Designing a nanobody against an HPt domain-containing protein

The target, an HPt domain-containing protein from Kiritimatiellales: MSDGGNPREWIAEYIPDLEQRMNAFAVEAMEMDEELKEAFCSELALQSGELEAGLRDNDHERIRRAAHSIKGMGGTIGLPEISVLAEEIGSCVKEGREERCAELARAFIQWSRNYTGQGS

The starting nanobody, numbered sequentially rather than by an antibody scheme: EVQLVESGGGLVQPGGSLRLSCAASGRTSLILEMGWFRQAPGQEREFVALISRYVGSTDYSDSAKGRFTISRDNAKNTVYLQMNSLKPEDTGVYFCAARVLGANAEYYWGQGTQVTVSS

Computed backbone of the complex, before any changes:
Amino acid sequence: MSDGGNPREWIAEYIPDLEQRMNAFAVEAMEMDEELKEAFCSELALQSGELEAGLRDNDHERIRRAAHSIKGMGGTIGLPEISVLAEEIGSCVKEGREERCAELARAFIQWSRNYTGQGS
Amino acid sequence: EVQLVESGGGLVQPGGSLRLSCAASGRTSLILEMGWFRQAPGQEREFVALISRYVGSTDYSDSAKGRFTISRDNAKNTVYLQMNSLKPEDTGVYFCAARVLGANAEYYWGQGTQVTVSS
């Protein structure tokens, strides 16, 4: 739960080929005013909650759906590394790698609380 | 304030193809993803396919994989579902869905278009 730091650094510890994979999500980030930033933070918090609920209930469809939504947002908000993390969560669910899925999802949830101001 | 209008449904024989379209209007810049769900009588609405607006990532249900293809034309605010190798179990009302920023994770829905696969 630390200060949220640079997500690229801690994600790279989980995903060694992060920089190469970020290219698929390197879209031009939207210019955001405060209202748009708040709306994206709210959406990210909602999807983080879906991810947490999916883990709690062992609901793979819910996890997969949340991961897909997060994957689609990361590059848009200037954080393509978050899209890569979400892509890996989705892959882990499909491949039945439950322990890694939970590890990555919990790391995302912890980071997102600080980023969205929900965990302070 | 997003409105979704589907078209392209119809009656087709097993093994046939249909292409569905969904045009979005209103505040389309806030759309995060669009896609398709379907519903047979007496059943709950079932996920078919989704595509993200900006990245273009796709997701398919197991029943759709390999037979259906979702695509988009962002300039027209339109998504398409190409359905090949149709089976009677694909019969149902197909709803366009959009997830919109600020709508509290609720989908906006179109009116639905009927797809009937029958000999």

All structures and binding outcomes here were predicted by computation, and none came from an assay.

1. With the binder mutation L101N, predicted binding dropped sharply, so the starting design remained the incumbent, the best design so far. L101, in CDR3, had rested against A39, F40 and E43 on a target helix, whereas the candidate could not be placed with confidence. Asparagine is close to leucine in size but polar, so it probably suited this largely nonpolar patch poorly.

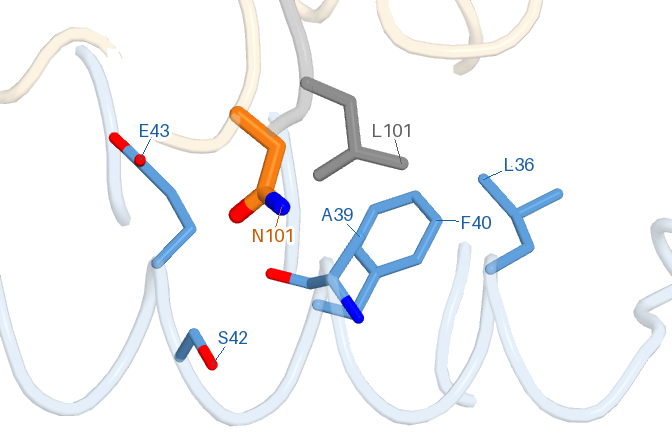
L101N beside target A39, F40 and E43, with the old side chain gray, the new one orange and target residues blue. Dashes in these pictures mark polar contacts in a single prediction; the text follows the consensus of the predictions, so the two can differ.

2. For Y54F with N104G, the predicted change in binding was an increase, and this candidate became the incumbent. In CDR2, F54 kept tyrosine's contact with target loop residue M30, while position 104 in CDR3 still only grazed target L46. Binder A105 gained packing against L46, and binder R99 lost its hydrogen bond to target S69. Either a less polar ring or a more flexible CDR3 could have been responsible.

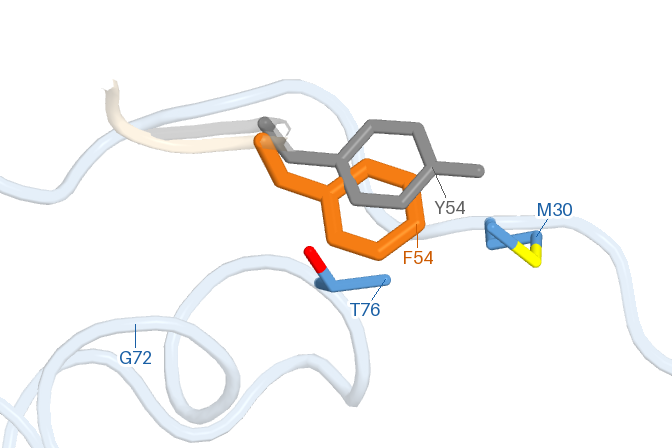
Y54F near target M30, G72 and T76.

3. Modelled binding for S57Q with L101I seemed far weaker than the incumbent's. Binder S57, in CDR2, had made a backbone hydrogen bond with target H68, and L101 had covered its helical patch, but no reliable pose emerged for the candidate. Isoleucine branches closer to the backbone than leucine and may have fitted badly, though the longer glutamine could also have interfered.

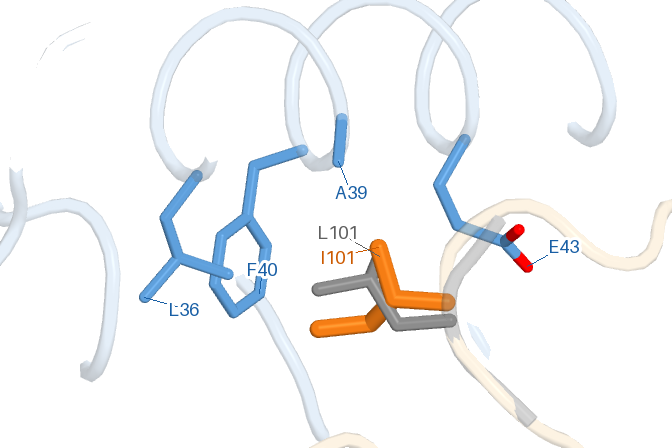
L101I beside target L36, A39, F40 and E43.

4. When the binder took on S57H and L101Y, its predicted engagement with the target was severely impaired. The same contacts were at stake, and again the placement was uncertain. Both mutations introduced rings, so crowding at either site was plausible.

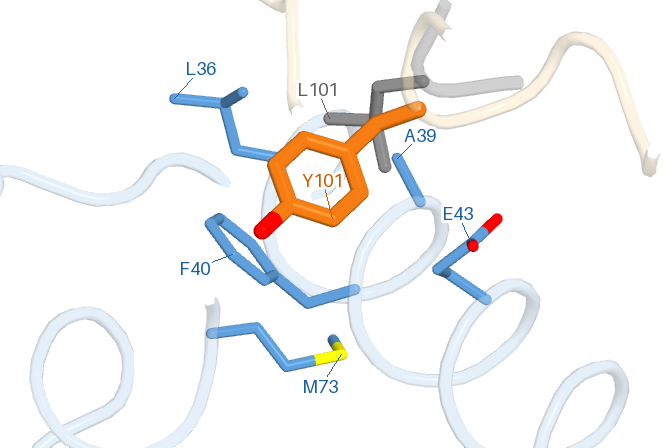
L101Y among target A39, F40, E43 and M73.

5. Given L101I and G104V, the binder was predicted to bind far worse. No trustworthy pose showed what became of the packing at 101 or glycine's light touch on target L46. A second loss involving isoleucine hinted that hydrophobicity alone was insufficient at 101, although valine might also have restricted the loop.

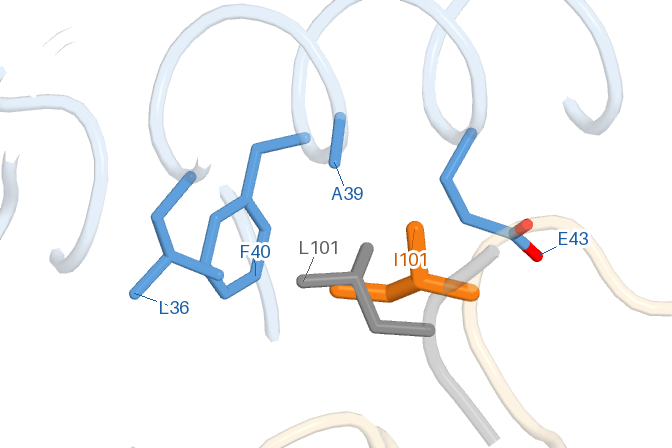
L101I with target A39, F40 and E43.

6. With F54A and R99T, computed binding fell steeply. The incumbent's F54 had leaned on target M30, and its R99, in CDR3, had formed a salt bridge with target E43. The candidate had neither the ring nor the positive charge and found no convincing pose, so the cost of each loss could not be separated.

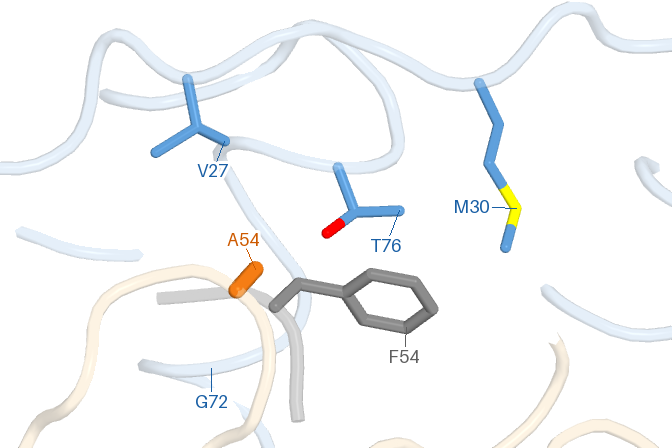
F54A near target V27, M30, G72 and T76.

7. For F54L with R99P, the predicted change was a decrease in binding. L54 lay against target T76 instead of M30, and P99 made no lasting contact in place of the salt bridge. Binder L32 and A105 lost their packing on target E43 and L46, respectively. Two new interactions apparently failed to compensate: a salt bridge from binder R27 to target E35, and a backbone hydrogen bond from binder G102 to E43.

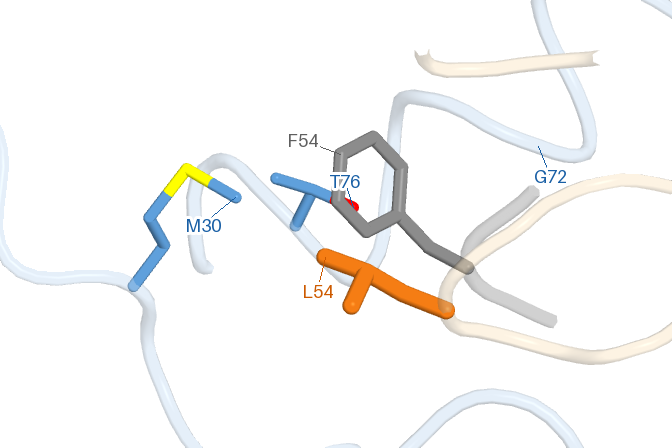
F54L beside target M30, G72 and T76.

8. Modelled binding for F54E with D59S seemed much weaker than the incumbent's. Binder D59, in CDR2, had paired with the charge of target R64 and rested against H68, while F54 had touched target M30. The candidate's pose was unresolved. A carboxylate was probably a poor neighbor for methionine, but the serine may have contributed too.

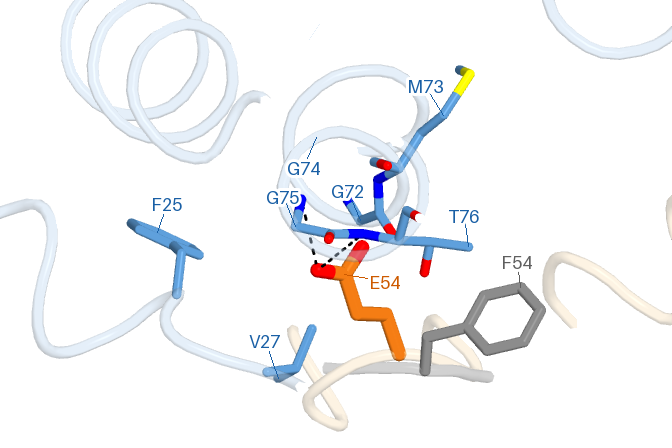
F54E among target F25, V27, G72 and T76.

9. When the binder took on S57K alone, its predicted engagement was impaired. Lysine packed against target F25 and K71 but gave up serine's backbone hydrogen bond with target H68. That loss, or the positive charge brought near K71, may have outweighed the added packing.

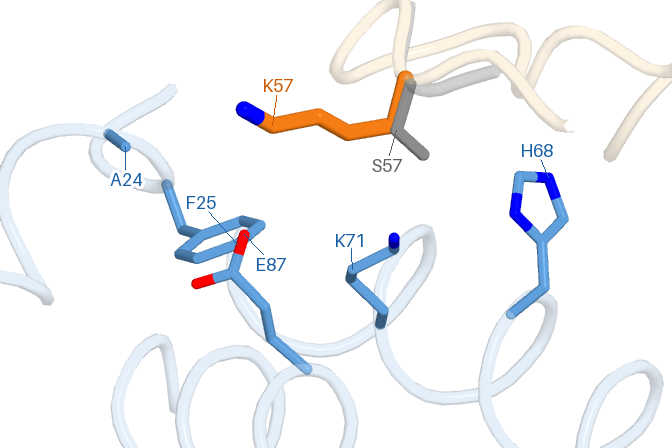
S57K near target F25, H68, K71 and E87.

10. Given R53W and V55I, both in CDR2, the binder was predicted to bind better, and both mutations were carried forward. I55 retained valine's contacts with target F25 and G72 and also reached K71, while neither residue at 53 touched the target consistently. Isoleucine's extra carbon offered the simpler explanation, although an indirect effect of W53 could not be excluded.

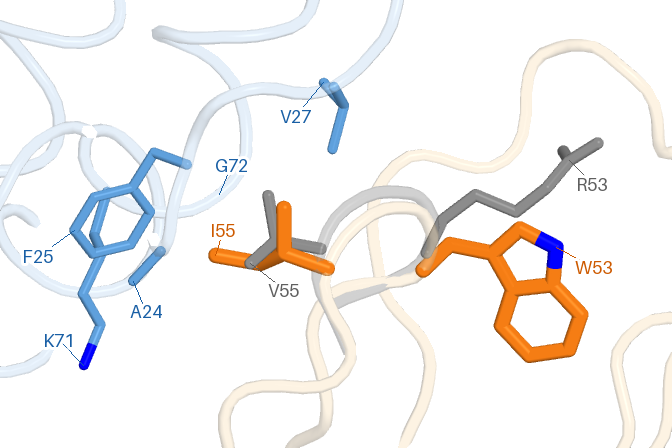
V55I and R53W, with target F25, V27, K71 and G72.

11. With S52A and G104A, predicted binding dropped. In CDR2, A52 only brushed target H68 and G72, as serine had, and A104 added a faint contact with target E43 to the one with L46. Elsewhere, binder R99 lost its salt bridge to E43. One of these small changes may therefore have disturbed a more useful interaction.

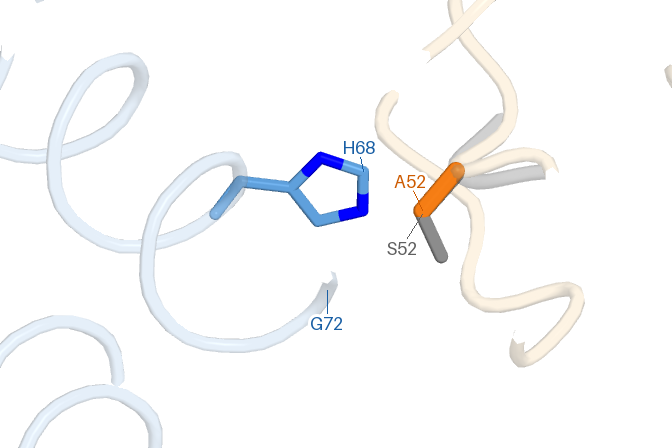
S52A beside target H68 and G72.

12. For D59L, the predicted change in binding was a large increase, making this candidate the incumbent. Leucine gave up aspartate's salt bridge to target R64 and instead packed against R64, R65 and H68. In the binder's framework, D62 took over the bridge to R64, and F47 gained contact with target E61. Arginine has a hydrocarbon stretch beneath its charged tip, so leucine probably found useful nonpolar surface here while D62 satisfied the charge.

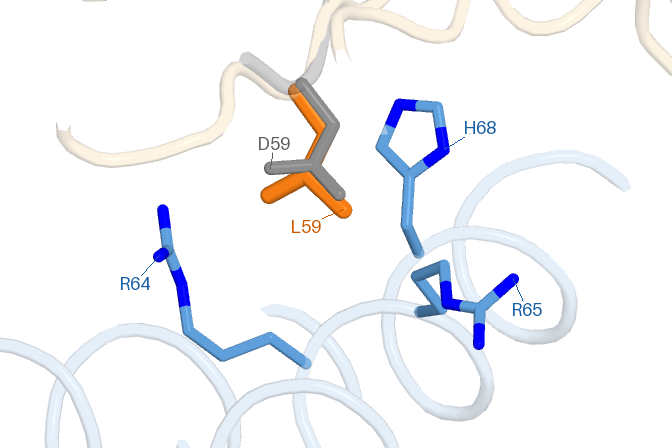
D59L beside target R64, R65 and H68.

13. Modelled binding for T58H with L101T seemed far weaker than the incumbent's. The contacts did little to explain this: binder position 58 still skimmed target H68, and T101 lay against target A39 and F40 as leucine had. The smaller, more polar threonine may have buried that patch less well, consistent with L101N, but H58 could have shared the blame.

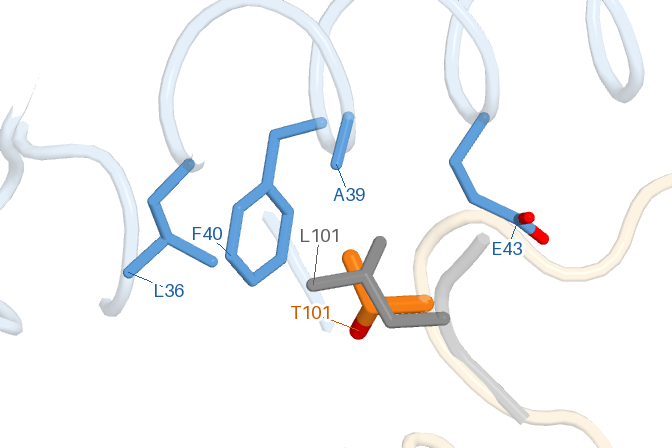
L101T near target L36, A39, F40 and E43.

14. When the binder took on I51L and R99M, its expected engagement was impaired. Position 51, in CDR2, kept its marginal contact with target H68. Uncharged M99 could not replace arginine's salt bridge and merely grazed target E43, Q47 and S69, while binder A105 lost its packing on target L46. The missing charge was a likely cause, though it was not tested alone.

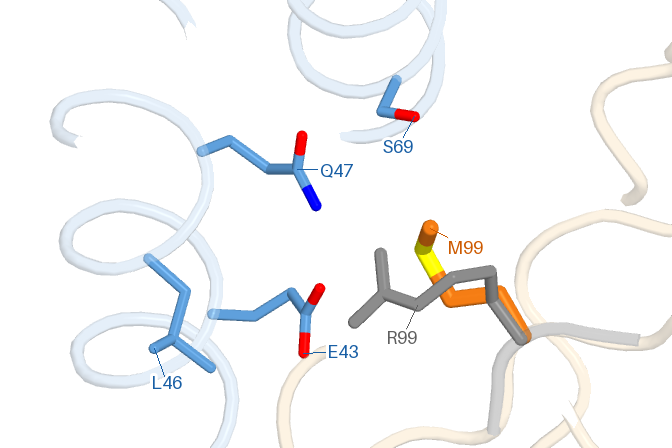
R99M among target E43, L46, Q47 and S69.

15. Given L59D and A105G, the binder was predicted to bind much worse. D59 formed salt bridges with target R64, R65 and K94 and still touched H68, but binder D62 lost its bridge and F47 its contact with target E61. G105 only brushed target E43 and L46, where alanine had packed on L46. Binder S57 switched its hydrogen bond from H68 to target K71, and binder I55 and L101 gained contacts with target V27 and E43, respectively. Together with candidate 12, this suggested that extra salt bridges, which cost charged groups some of their surrounding water, were no substitute for leucine's packing, although A105G may also have hurt.

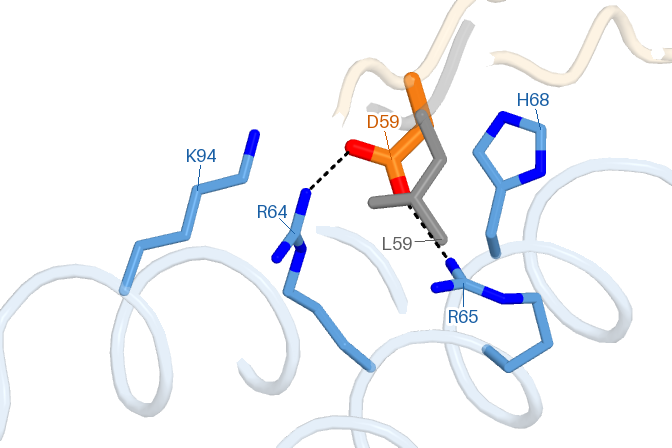
L59D near target R64, R65, H68 and K94.

16. With I51Q, predicted binding stayed about level, and the incumbent was kept. Glutamine, like isoleucine, scarcely reached target H68, which probably explained why the change in polarity mattered so little.

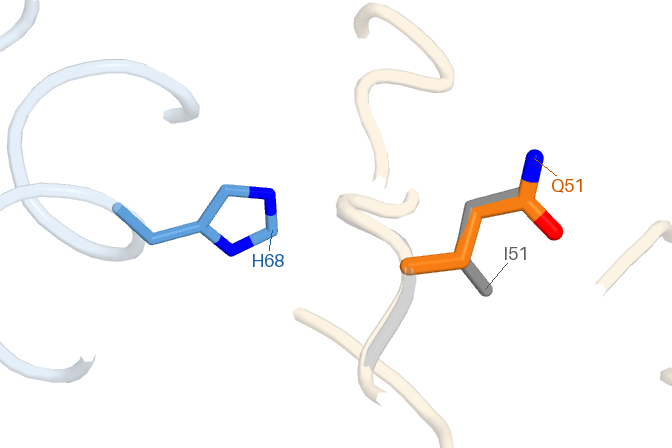
I51Q beside target H68.

The best design overall was candidate 12, which carried R53W, Y54F, V55I, D59L and N104G. It had a confidently modelled interface and was predicted to bind far better than the start.

Its sequence: EVQLVESGGGLVQPGGSLRLSCAASGRTSLILEMGWFRQAPGQEREFVALISWFIGSTLYSDSAKGRFTISRDNAKNTVYLQMNSLKPEDTGVYFCAARVLGAGAEYYWGQGTQVTVSS

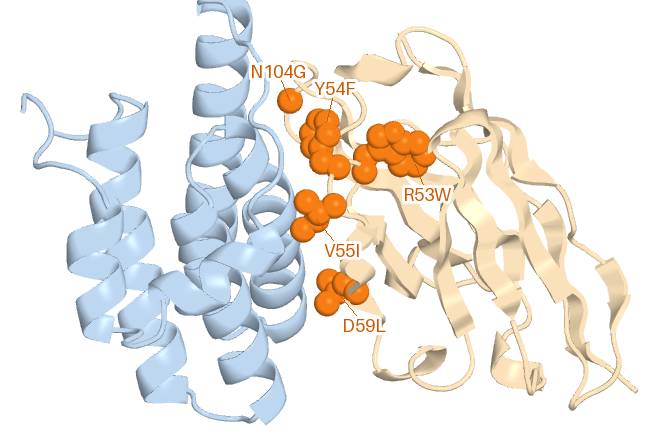
The whole final complex, with the target pale blue, the binder pale orange and side chains that differ from the start as orange spheres.

Against this target, the predictions favored well-fitted nonpolar side chains supported by a few salt bridges. The clearest cases were leucine at binder position 101, against target A39 and F40, and leucine at 59, against target R64, R65 and H68, with binder D62 pairing with R64. Serine at 57, hydrogen-bonded to H68, was preferred to lysine. Paired mutations gave less direct support for phenylalanine at 54 against target M30, F40 and T76, isoleucine at 55 against target F25, K71 and G72, arginine at 99 opposite target E43, and a compact G104 and A105 beside target L46. The predictions argued against replacing L101, removing the ring at 54 or the charge at 99, and choosing aspartate at 59 simply because the facing surface was positively charged.